# Mutating an antibody Fv against a Hymenobacter T9SS sorting domain protein

The target is a T9SS type A sorting domain-containing protein from Hymenobacter, possibly just one domain of it.

Target sequence: MVSGSMSARTALATAAPTASGATKAQAELQLFPNPTTADRIELVLQTASEQPATIRLFDVTGRLMHQETVRLYSGSNQLHLVPAKTLPAGIYQLSVAEFGLSQKLVIK

Starting antibody: VH: QVQLQESGAEVMKPGASVKISCKATGYDITSFPIEWMKQRPGGGLEYIGEIFPAFGTGYYNEKFKGKATFTADTSSNTAYMQLSSLTSEDSAVYYCAREDPDKDYWGQGTTLTVSS VL: DIELTQSPATLSVTPGDSVSLSCRASQSIGRDLHWYQQKSHEPPRLLIKYADWRMSGIPSRFSGSGSGTDFTLSINSVETEDFGMYFCGQSKDLPMTFGGGTKLEIK

Co-folded model of the target and the binder:
Amino acid sequence: MVSGSMSARTALATAAPTASGATKAQAELQLFPNPTTADRIELVLQTASEQPATIRLFDVTGRLMHQETVRLYSGSNQLHLVPAKTLPAGIYQLSVAEFGLSQKLVIK
Amino acid sequence: QVQLQESGAEVMKPGASVKISCKATGYDITSFPIEWMKQRPGGGLEYIGEIFPAFGTGYYNEKFKGKATFTADTSSNTAYMQLSSLTSEDSAVYYCAREDPDKDYWGQGTTLTVSS
Amino acid sequence: DIELTQSPATLSVTPGDSVSLSCRASQSIGRDLHWYQQKSHEPPRLLIKYADWRMSGIPSRFSGSGSGTDFTLSINSVETEDFGMYFCGQSKDLPMTFGGGTKLEIK
């Protein structure tokens, strides 16, 4: 099965003919709570497509602190990130590059 | 239409610096990271790193720290990579790239020749 | 850095043949392996991401498989436009790294 929905309505919501540069209507990232604690890194990814994606978390110097690849489903995806080591308090950048999503994460 | 247009070919002397541009059209560069790759003749691809233009920060492959510096000018929708202290090992084609859920977009490549 | 080894270095085939290209990682990368095609004087083009996810507009004769350390790109019934270089690349760890490539050529 190719990566997609099974119906005509959901075919419009799949990755096929996603307009270039129209990221706001097709994918969104929300971090809540933010600021948060190091053991509660939670995010919601809204996407029109079903496909794998890589989530990366960088510190302020550009060092990669956490990465995981997830399967995204059309609609709302709730994800919990559990880095191998507890992140120190500070400012981090969370990125889902393939979807053009990037947000500041604050660990208190 | 998303397009990445790189600056033209460069011929440089050892020890010089060069700045390669990557102008984006069809989208706002603050929406996606821009990746930079190196390809020497007959060789495979090497990942140099990427810039997040919204924040001006980036990730650098350790191999290229001190060699490559990424910047972006969001008002001109253009990303830049500067290569310093050039040597013959820097002779290559350099690409900027990004992707979205459906496809990838690459600049046409900038050929850099470093010779005395 | 994670090393990717591609084999064979060159495949010489006739249009209509079916072929398999191999990519082997120096350590497990899960399914975080991607296949690129590069024709003469062109930038690379992403064909398949995450081992088996075919990108939009890529013909169905291209398919990918594998996980862990061993990955395969298959081309059923090679067409003349398929000749060129094929690279694998991994995104499990930074820096991303690429294999040395397989040249698919007509003969």
């Amino acid at each position: 099965m190719v990566s997609g929905s099974m119906s005509a309505r959901t075919a419009l919501a799949t990755a096929a003919p996603t307009a270039s540069g129209a990221t706001k209507a097709q994918a969104e990232l929300q971090l809540f709570p933010n600021p948060t604690t190091a053991d509660r890194i939670e995010l919601v990814l809204q996407t029109a497509s079903e496909q794998p994606a890589t989530i990366r978390l960088f510190d302020v110097t550009g060092r990669l602190m956490h990465q995981e690849t997830v399967r995204l489903y059309s609609g709302s995806n709730q994800l919990h990130l559990v880095p191998a080591k507890t992140l120190p308090a500070g400012i981090y950048q969370l990125s889902v590059a393939e979807f053009g999503l990037s947000q500041k994460l604050v660990i208190k | 239409q998303v397009q990445l247009q790189e600056s033209g070919a460069e011929v440089m002397k050892p020890g010089a610096s060069v700045k390669i541009s990557c102008k984006a059209t069809g989208y706002d560069i603050t929406s996606f990271p821009i990746e930079w790759m190196k390809q020497r003749p007959g060789g495979g691809l090497e990942y140099i790193g990427e810039i997040f233009p919204a924040f001006g920060t980036g990730y650098y492959n350790e191999k290229f720290k001190g060699k490559a510096t990424f910047t972006a000018d969001t008002s001109s929708n253009t990303a830049y990579m500067q290569l310093s202290s050039l040597t013959s090992e820097d002779s290559a084609v350099y690409y900027c790239a990004r992707e979205d859920p459906d496809k990838d977009y690459w600049g046409q490549g900038t050929t850099l020749t470093v010779s005395s | 850095d994670i090393e990717l080894t591609q084999s064979p270095a060159t495949l010489s085939v006739t249009p209509g043949d079916s072929v398999s290209l191999s990519c082997r990682a120096s350590q497990s990368i899960g399914r975080d392996l991607h296949w690129y095609q590069q024709k003469s004087h062109e930038p690379p083009r992403l064909l398949i991401k995450y081992a088996d996810w075919r990108m939009s507009g890529i013909p169905s004769r291209f398919s990918g498989s594998g996980s862990g350390t061993d990955f395969t790109l298959s081309i059923n019934s090679v067409e003349t436009e398929d000749f060129g270089m094929y690279f694998c690349g991994q995104s499990k760890d930074l820096p991303m790294t690429f294999g040395g490539g397989t040249k698919l050529e007509i003969k």

The site lies largely on strands, where the target presents aromatic Phe58 among polar residues such as Gln51, Thr54, Arg56, Thr69, Gln93 and Ser102. Loops and a helical stretch, Ala97 to Phe99, complete it.

All structures and binding outcomes here are computed rather than measured. Numbering is sequential along each chain. Each variant is made from, and compared with, the parent sequence, meaning the best design so far.

## Heavy-chain Ser31→Leu, Asp100→Ser and Pro101→Leu

What does making CDR-H1 and CDR-H3 more hydrophobic do?

Prediction: Computed binding goes down sharply. In the parent sequence, heavy-chain Pro101 rests against target Phe99 and hydrogen-bonds through its backbone to target Gln51, while the other mutated positions only graze the site. The variant cannot be placed reliably, so its contacts offer no explanation.

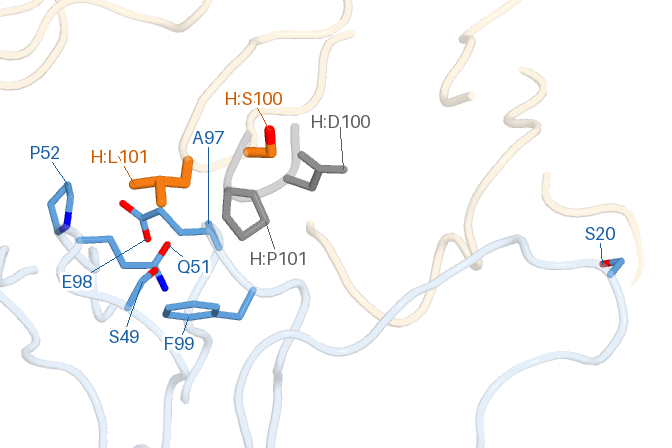
Heavy-chain Pro101→Leu and Asp100→Ser near target Gln51, Glu98 and Phe99, with old side chains gray, new ones orange and target residues blue. Dashes in these pictures mark polar contacts in a single prediction; a bond that most other predictions lack is treated as absent in the text.

## Heavy-chain Asp102→Ser and light-chain Trp53→Phe

What follows from removing a CDR-H3 charge and shrinking a CDR-L2 ring?

Prediction: Computed binding is essentially unchanged, and the parent sequence stays. Heavy-chain position 102 makes no lasting contact either way. Light-chain Phe53 still lies against target Gln51 and Pro52 but loses target Glu50, suggesting that this contact matters little.

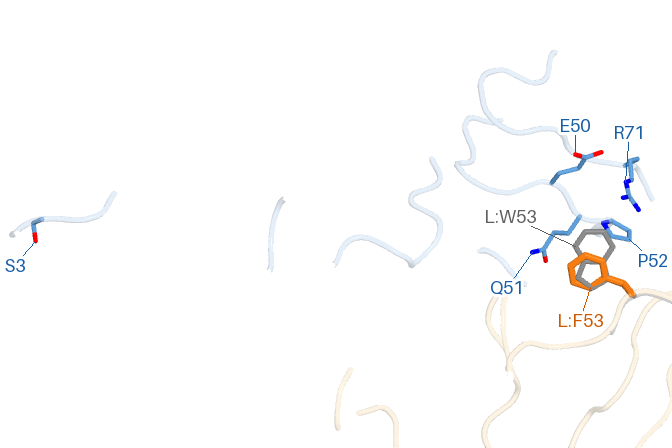
Light-chain Trp53→Phe beside target Glu50, Gln51 and Pro52.

## Heavy-chain Phe55→Trp, Tyr59→His and Tyr105→Trp

How does exchanging aromatic rings in CDR-H2 and CDR-H3 affect binding?

Prediction: This variant is a better predicted binder and becomes the parent sequence. Heavy-chain Trp55 keeps phenylalanine's contacts with target Gln93 and Ser102, extends to Gln103 and Lys104, and hydrogen-bonds to Ser102. Heavy-chain His59 stays against target Phe58 and adds a hydrogen bond to the target Gly62 backbone. Heavy-chain position 105 has no steady contact before or after.

Rings that both pack and donate hydrogen bonds plausibly suit this partly polar surface, though no mutation is tested alone.

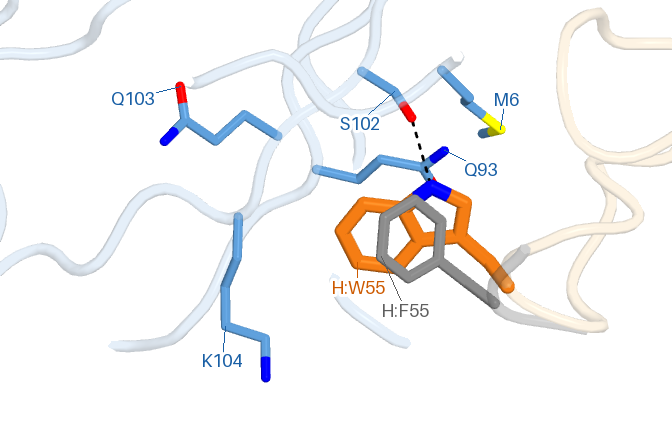
Heavy-chain Phe55→Trp with target Gln93, Ser102, Gln103 and Lys104.

## Heavy-chain Trp55→Phe, His59→Tyr and Pro101→Ala

What if the original CDR-H2 rings return alongside a CDR-H3 alanine?

Prediction: The combination is computed to be strongly unfavorable. The restored rings lose the hydrogen bonds to target Ser102 and Gly62, along with some packing. Heavy-chain Ala101 trades target Gln51 and Phe99 for packing and a backbone hydrogen bond with target Glu98. Losses in both loops may contribute.

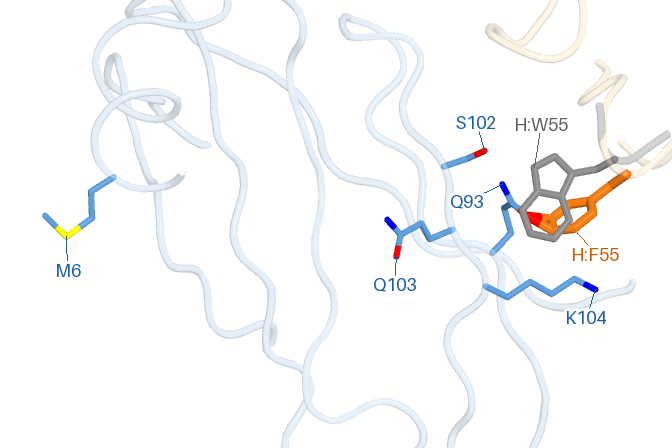
Heavy-chain Trp55→Phe near target Gln93, Ser102 and Lys104.

## Heavy-chain Phe32→Tyr and Pro101→Met, light-chain Tyr50→Asn

How do these changes across CDR-H1, CDR-H3 and CDR-L2 fare?

Prediction: The result is a far poorer predicted binder, with no dependable pose. In the parent sequence, light-chain Tyr50 nestles among target Pro52, Ala53, Thr69 and Glu98, hydrogen-bonding to Thr54 and Glu98. Asparagine is probably too short to do the same. However, both mutated heavy-chain residues normally touch target Phe99, so the cause remains open.

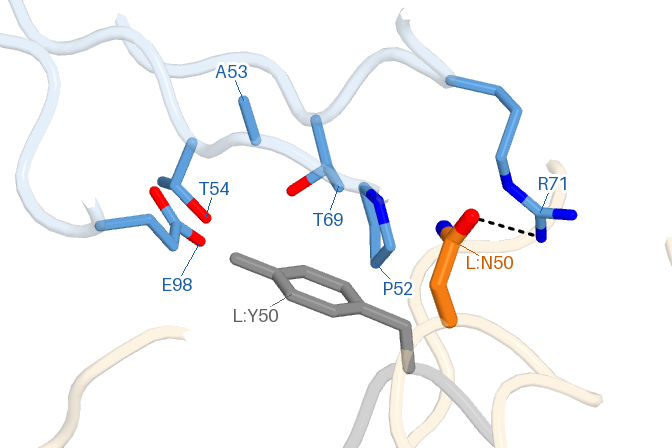
Light-chain Tyr50→Asn among target Pro52, Thr54, Thr69 and Glu98.

## Heavy-chain Trp55→Leu and Pro101→Ala

What happens with smaller aliphatic residues at these positions?

Prediction: Computed binding falls steeply. Of tryptophan's partners, heavy-chain Leu55 retains only target Gln93, and heavy-chain Ala101 merely brushes target Gln51 and Glu98. The antibody shifts and gains a salt bridge from heavy-chain Glu50 to target Arg56, apparently too little compensation.

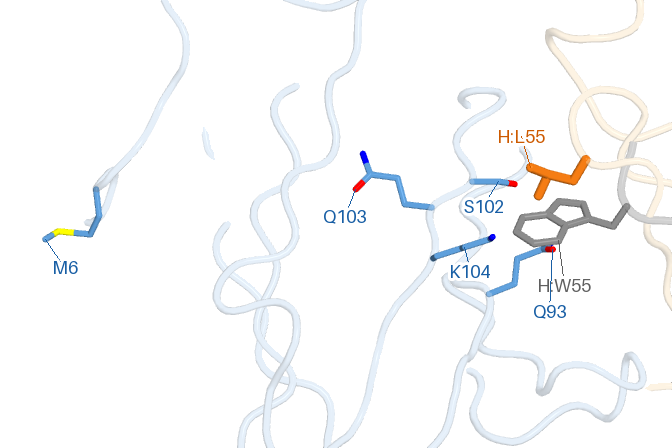
Heavy-chain Trp55→Leu beside target Gln93 and Ser102 to Lys104.

## Heavy-chain Trp55→Asp and light-chain Asp32→Leu

What if CDR-H2 gains an acid while CDR-L1 gives one up?

Prediction: The pair is computed to be highly unfavorable, and no reliable complex emerges. Aspartate lacks tryptophan's broad packing face, while leucine's side chain cannot hydrogen-bond as light-chain Asp32 does to target Thr69. Either loss could matter.

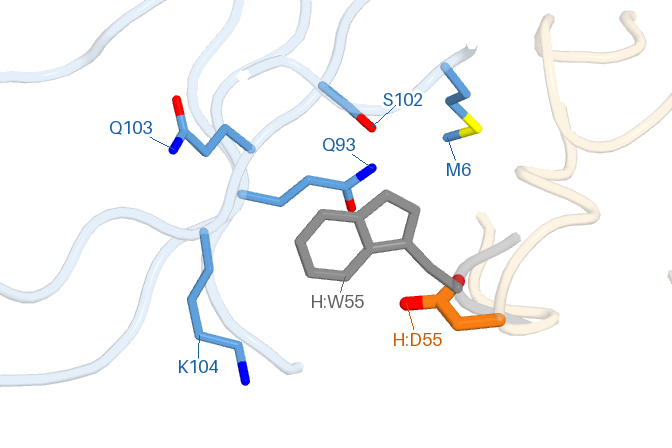
Heavy-chain Trp55→Asp, overlaid on the parent pose, near target Gln93, Ser102 and Lys104.

## Heavy-chain Pro101→Asn and light-chain Lys92→Ser

How do neutral polar residues fare in CDR-H3 and CDR-L3?

Prediction: Computed binding goes up, and both mutations enter the parent sequence. Heavy-chain Asn101 still touches target Phe99 and hydrogen-bonds to target Gln51. It also packs against Gln51 and pairs backbone to backbone with target Glu98, plausibly helped by the backbone NH that proline lacks. Light-chain Ser92 preserves lysine's backbone hydrogen bond to target Gln67.

Some contacts disappear, including the hydrogen bond from light-chain Lys49 to target Gln51. The net gain cannot be assigned to either mutation alone.

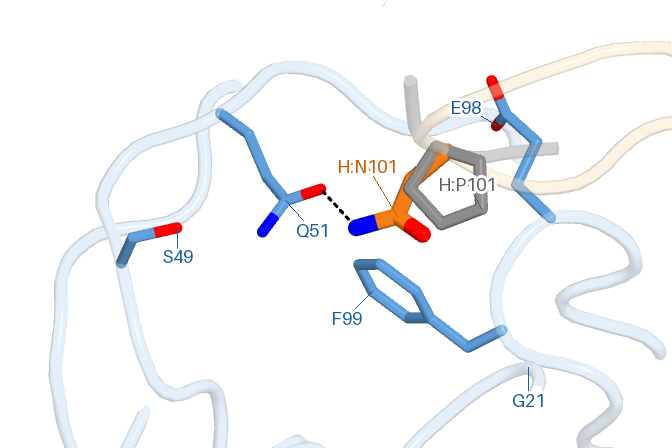
Heavy-chain Pro101→Asn with target Gln51, Glu98 and Phe99.

## Heavy-chain Asp28→Ser, Trp55→Phe and Glu99→Trp

What comes of replacing these acids while shrinking a CDR-H2 ring?

Prediction: This is a much poorer predicted binder. Heavy-chain Trp99 removes a like charge near target Glu98 but scarcely touches the site. Heavy-chain Phe55 loses target Gln103, Lys104 and the Ser102 hydrogen bond, and heavy-chain Asn101 loses its bond to target Gln51. These losses seem to outweigh the charge relief and contacts regained elsewhere. Heavy-chain position 28 remains unengaged.

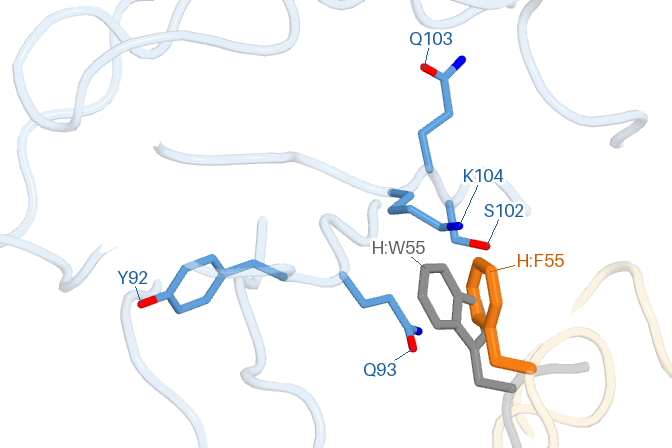
Heavy-chain Trp55→Phe near target Gln93, Ser102, Gln103 and Lys104.

## Heavy-chain Tyr27→Thr and Trp55→Met, light-chain Tyr50→His

What happens when these large aromatics become smaller residues?

Prediction: Computed binding drops greatly, leaving the pose uncertain. Heavy-chain Tyr27 has no steady target contact to lose. Methionine may not cover tryptophan's patch, and histidine may not span target Thr54 and Glu98 as tyrosine does.

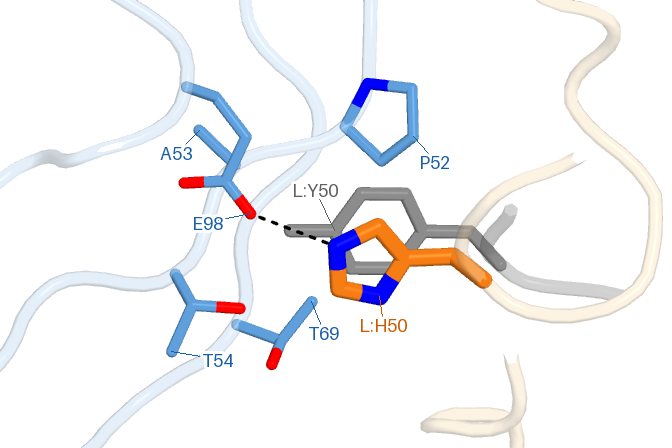
Light-chain Tyr50→His among target Pro52, Thr54, Thr69 and Glu98.

## Heavy-chain Thr57→Ser, light-chain Tyr50→Ser and Ser91→Asn

How do serines in CDR-H2 and CDR-L2 combine with a CDR-L3 amide?

Prediction: Together they are computed to be very unfavorable, with no trustworthy placement. In the parent sequence, heavy-chain Thr57 only skims the target, while the light-chain Ser91 backbone hydrogen-bonds to target Arg56 and Gln67. Losing the light-chain Tyr50 ring is again a plausible but unproven cause.

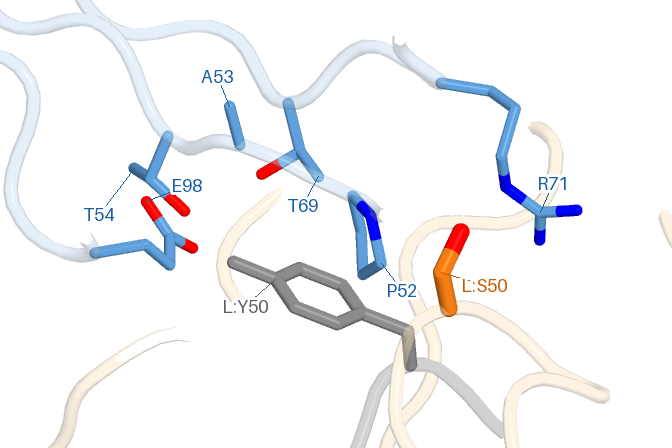
Light-chain Tyr50→Ser beside target Ala53, Thr54, Thr69 and Glu98.

## Heavy-chain Asp28→Ser and Phe52→Ile

What if a CDR-H1 acid is removed and a CDR-H2 ring becomes a branched side chain?

Prediction: Computed binding goes far down. Heavy-chain Phe52 lies against target Phe58 and Gln93, whereas isoleucine hardly reaches Gln93. Light-chain Ser91 and Leu94 also lose contacts with target Arg56. Since heavy-chain position 28 stays unengaged, lost aromatic packing is the likelier explanation.

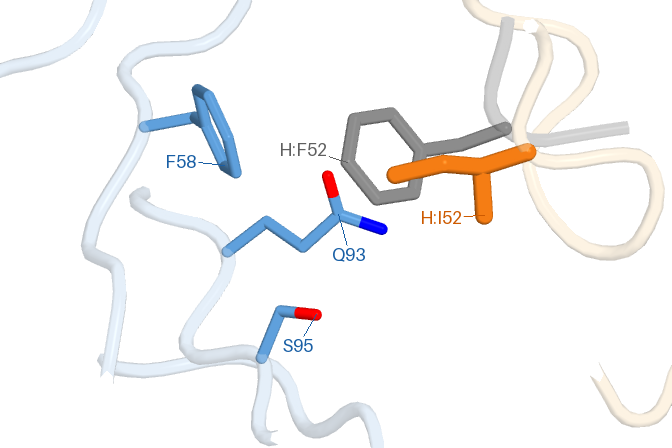
Heavy-chain Phe52→Ile with target Phe58, Gln93 and Ser95.

## Light-chain Ser91→Gly and Ser92→Phe

How does CDR-L3 respond to losing one side chain and enlarging the next?

Prediction: The variant is a poorer predicted binder. The backbone hydrogen bonds to target Arg56 and Gln67 all persist, so the contacts do not explain the decline.

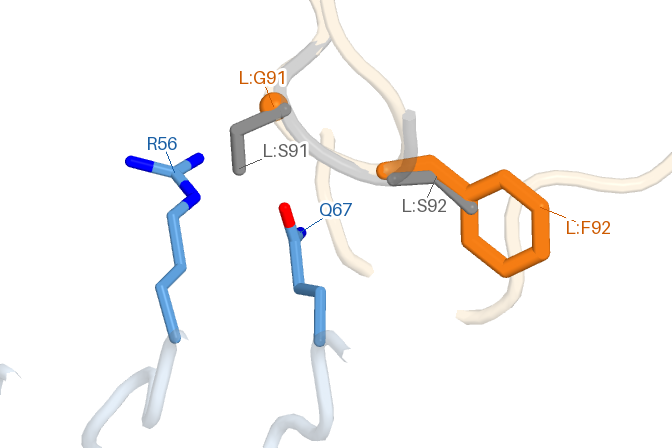
Light-chain Ser91→Gly and Ser92→Phe beside target Arg56 and Gln67.

## Light-chain Asp32→His and Lys49→His

What do histidines do at these charged CDR-L1 and framework positions?

Prediction: They are computed to be strongly unfavorable, and the bound arrangement is unresolved. In the parent sequence, light-chain Asp32 hydrogen-bonds to target Thr69, and light-chain Lys49 forms a salt bridge with target Glu98. Histidine, mostly neutral and differently shaped, may replace neither well.

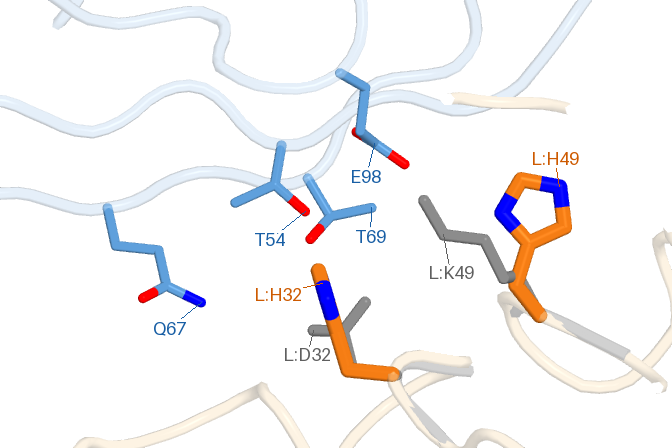
Light-chain Asp32→His and Lys49→His, overlaid on the parent pose, near target Thr69 and Glu98.

## Heavy-chain Trp55→Phe, His59→Tyr and Glu99→Trp

How do the original CDR-H2 rings fare with this CDR-H3 tryptophan?

Prediction: Computed binding falls sharply. Heavy-chain Trp99 now leans on target Glu98, but the pose moves, the hydrogen bonds to target Ser102 and Gly62 vanish, and heavy-chain Asn101 loses its bond to target Gln51. Removing the like charge again appears insufficient to offset the losses.

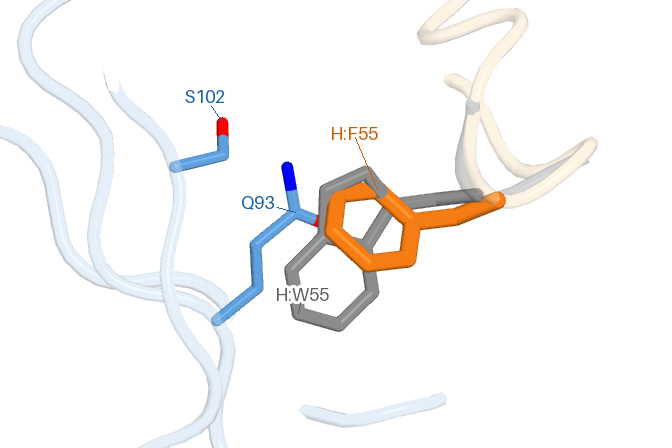
Heavy-chain Trp55→Phe near target Gln93 and Ser102, with the parent overlaid on the variant's pose.

## Heavy-chain Glu50→Asn and light-chain Asp32→Tyr

What if these CDR-H2 and CDR-L1 acids become an amide and an aromatic?

Prediction: A much poorer predicted binder results, without a credible pose. Heavy-chain Glu50 only grazes target Arg56 and Phe58 in the parent sequence. Light-chain Asp32 fits against target Thr69, where tyrosine may be too bulky.

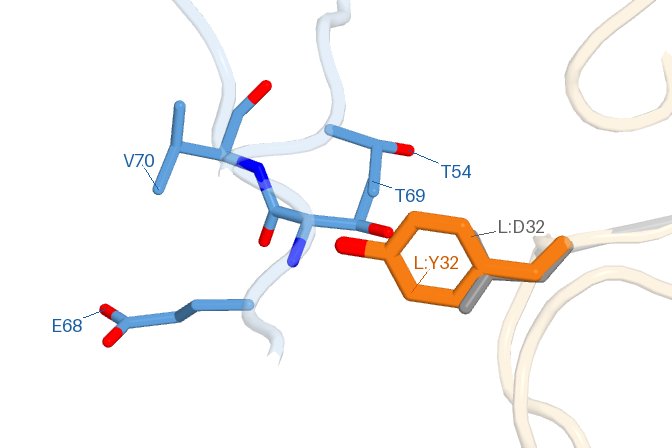
Light-chain Asp32→Tyr, overlaid on the parent pose, near target Thr54, Glu68 and Thr69.

## Heavy-chain Gly26→Arg and Gly58→Phe

What follows when glycines in CDR-H1 and CDR-H2 acquire large side chains?

Prediction: The pair is computed to be highly unfavorable. Before and after, heavy-chain position 26 has no steady contact and position 58 just brushes target Thr61 and Gly62. These contacts explain little, but the pose shifts, perhaps because the loops depend on glycine's backbone freedom.

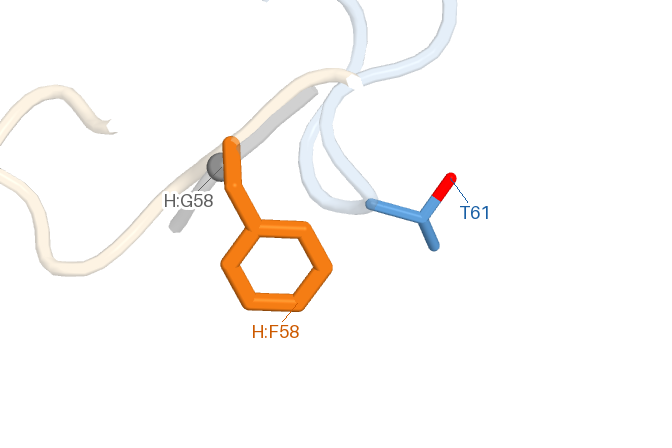
Heavy-chain Gly58→Phe beside target Thr61.

## Heavy-chain Phe55→Trp, Tyr59→His, Pro101→Asn and Tyr105→Trp with light-chain Lys92→Ser

The best design carries these mutations. It is a far better predicted binder than the starting antibody, with a confidently modelled interface.

Final sequence: VH: QVQLQESGAEVMKPGASVKISCKATGYDITSFPIEWMKQRPGGGLEYIGEIFPAWGTGHYNEKFKGKATFTADTSSNTAYMQLSSLTSEDSAVYYCAREDNDKDWWGQGTTLTVSS VL: DIELTQSPATLSVTPGDSVSLSCRASQSIGRDLHWYQQKSHEPPRLLIKYADWRMSGIPSRFSGSGSGTDFTLSINSVETEDFGMYFCGQSSDLPMTFGGGTKLEIK

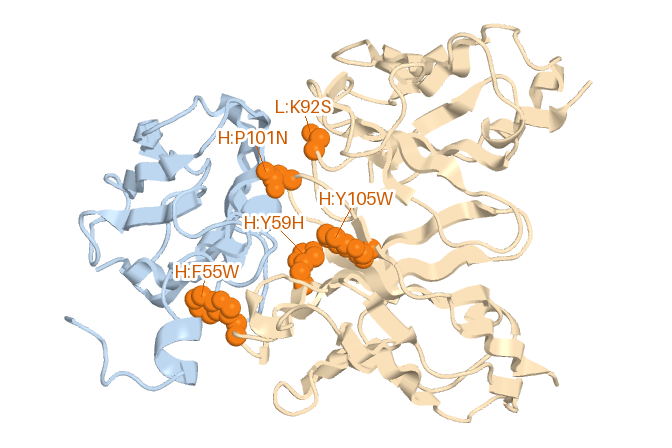
The final complex, with the target pale blue, the antibody pale orange and side chains that differ from the start as orange spheres.

## What this target wants from a binder

Because every variant combines mutations, preferences at single positions are inferences.

On the heavy chain, the predictions favor aromatic CDR-H2 residues: Phe52 against target Phe58, hydrogen-bonding His59 near target Gly62, and broad Trp55 along target Ser102 to Lys104. Heavy-chain Phe32 and Pro33 supply nonpolar packing at the target's helical stretch, while polar Asn101 links target Gln51, Glu98 and Phe99.

On the light chain, they favor Tyr50's ring and hydroxyl near target Thr54, compact Asp32 at target Thr69, and positive Lys49 opposite target Glu98. Light-chain serines 91 and 92 suit a loop that hydrogen-bonds through its backbone, and position 53 appears to accept tryptophan or phenylalanine.

The predictions disfavor variants that shrink heavy-chain Phe52 or Trp55, put leucine, methionine or alanine at heavy-chain position 101, or add bulk at heavy-chain Glu99 or at Gly26 and Gly58. The same holds for variants that shrink light-chain Tyr50 or enlarge light-chain Asp32.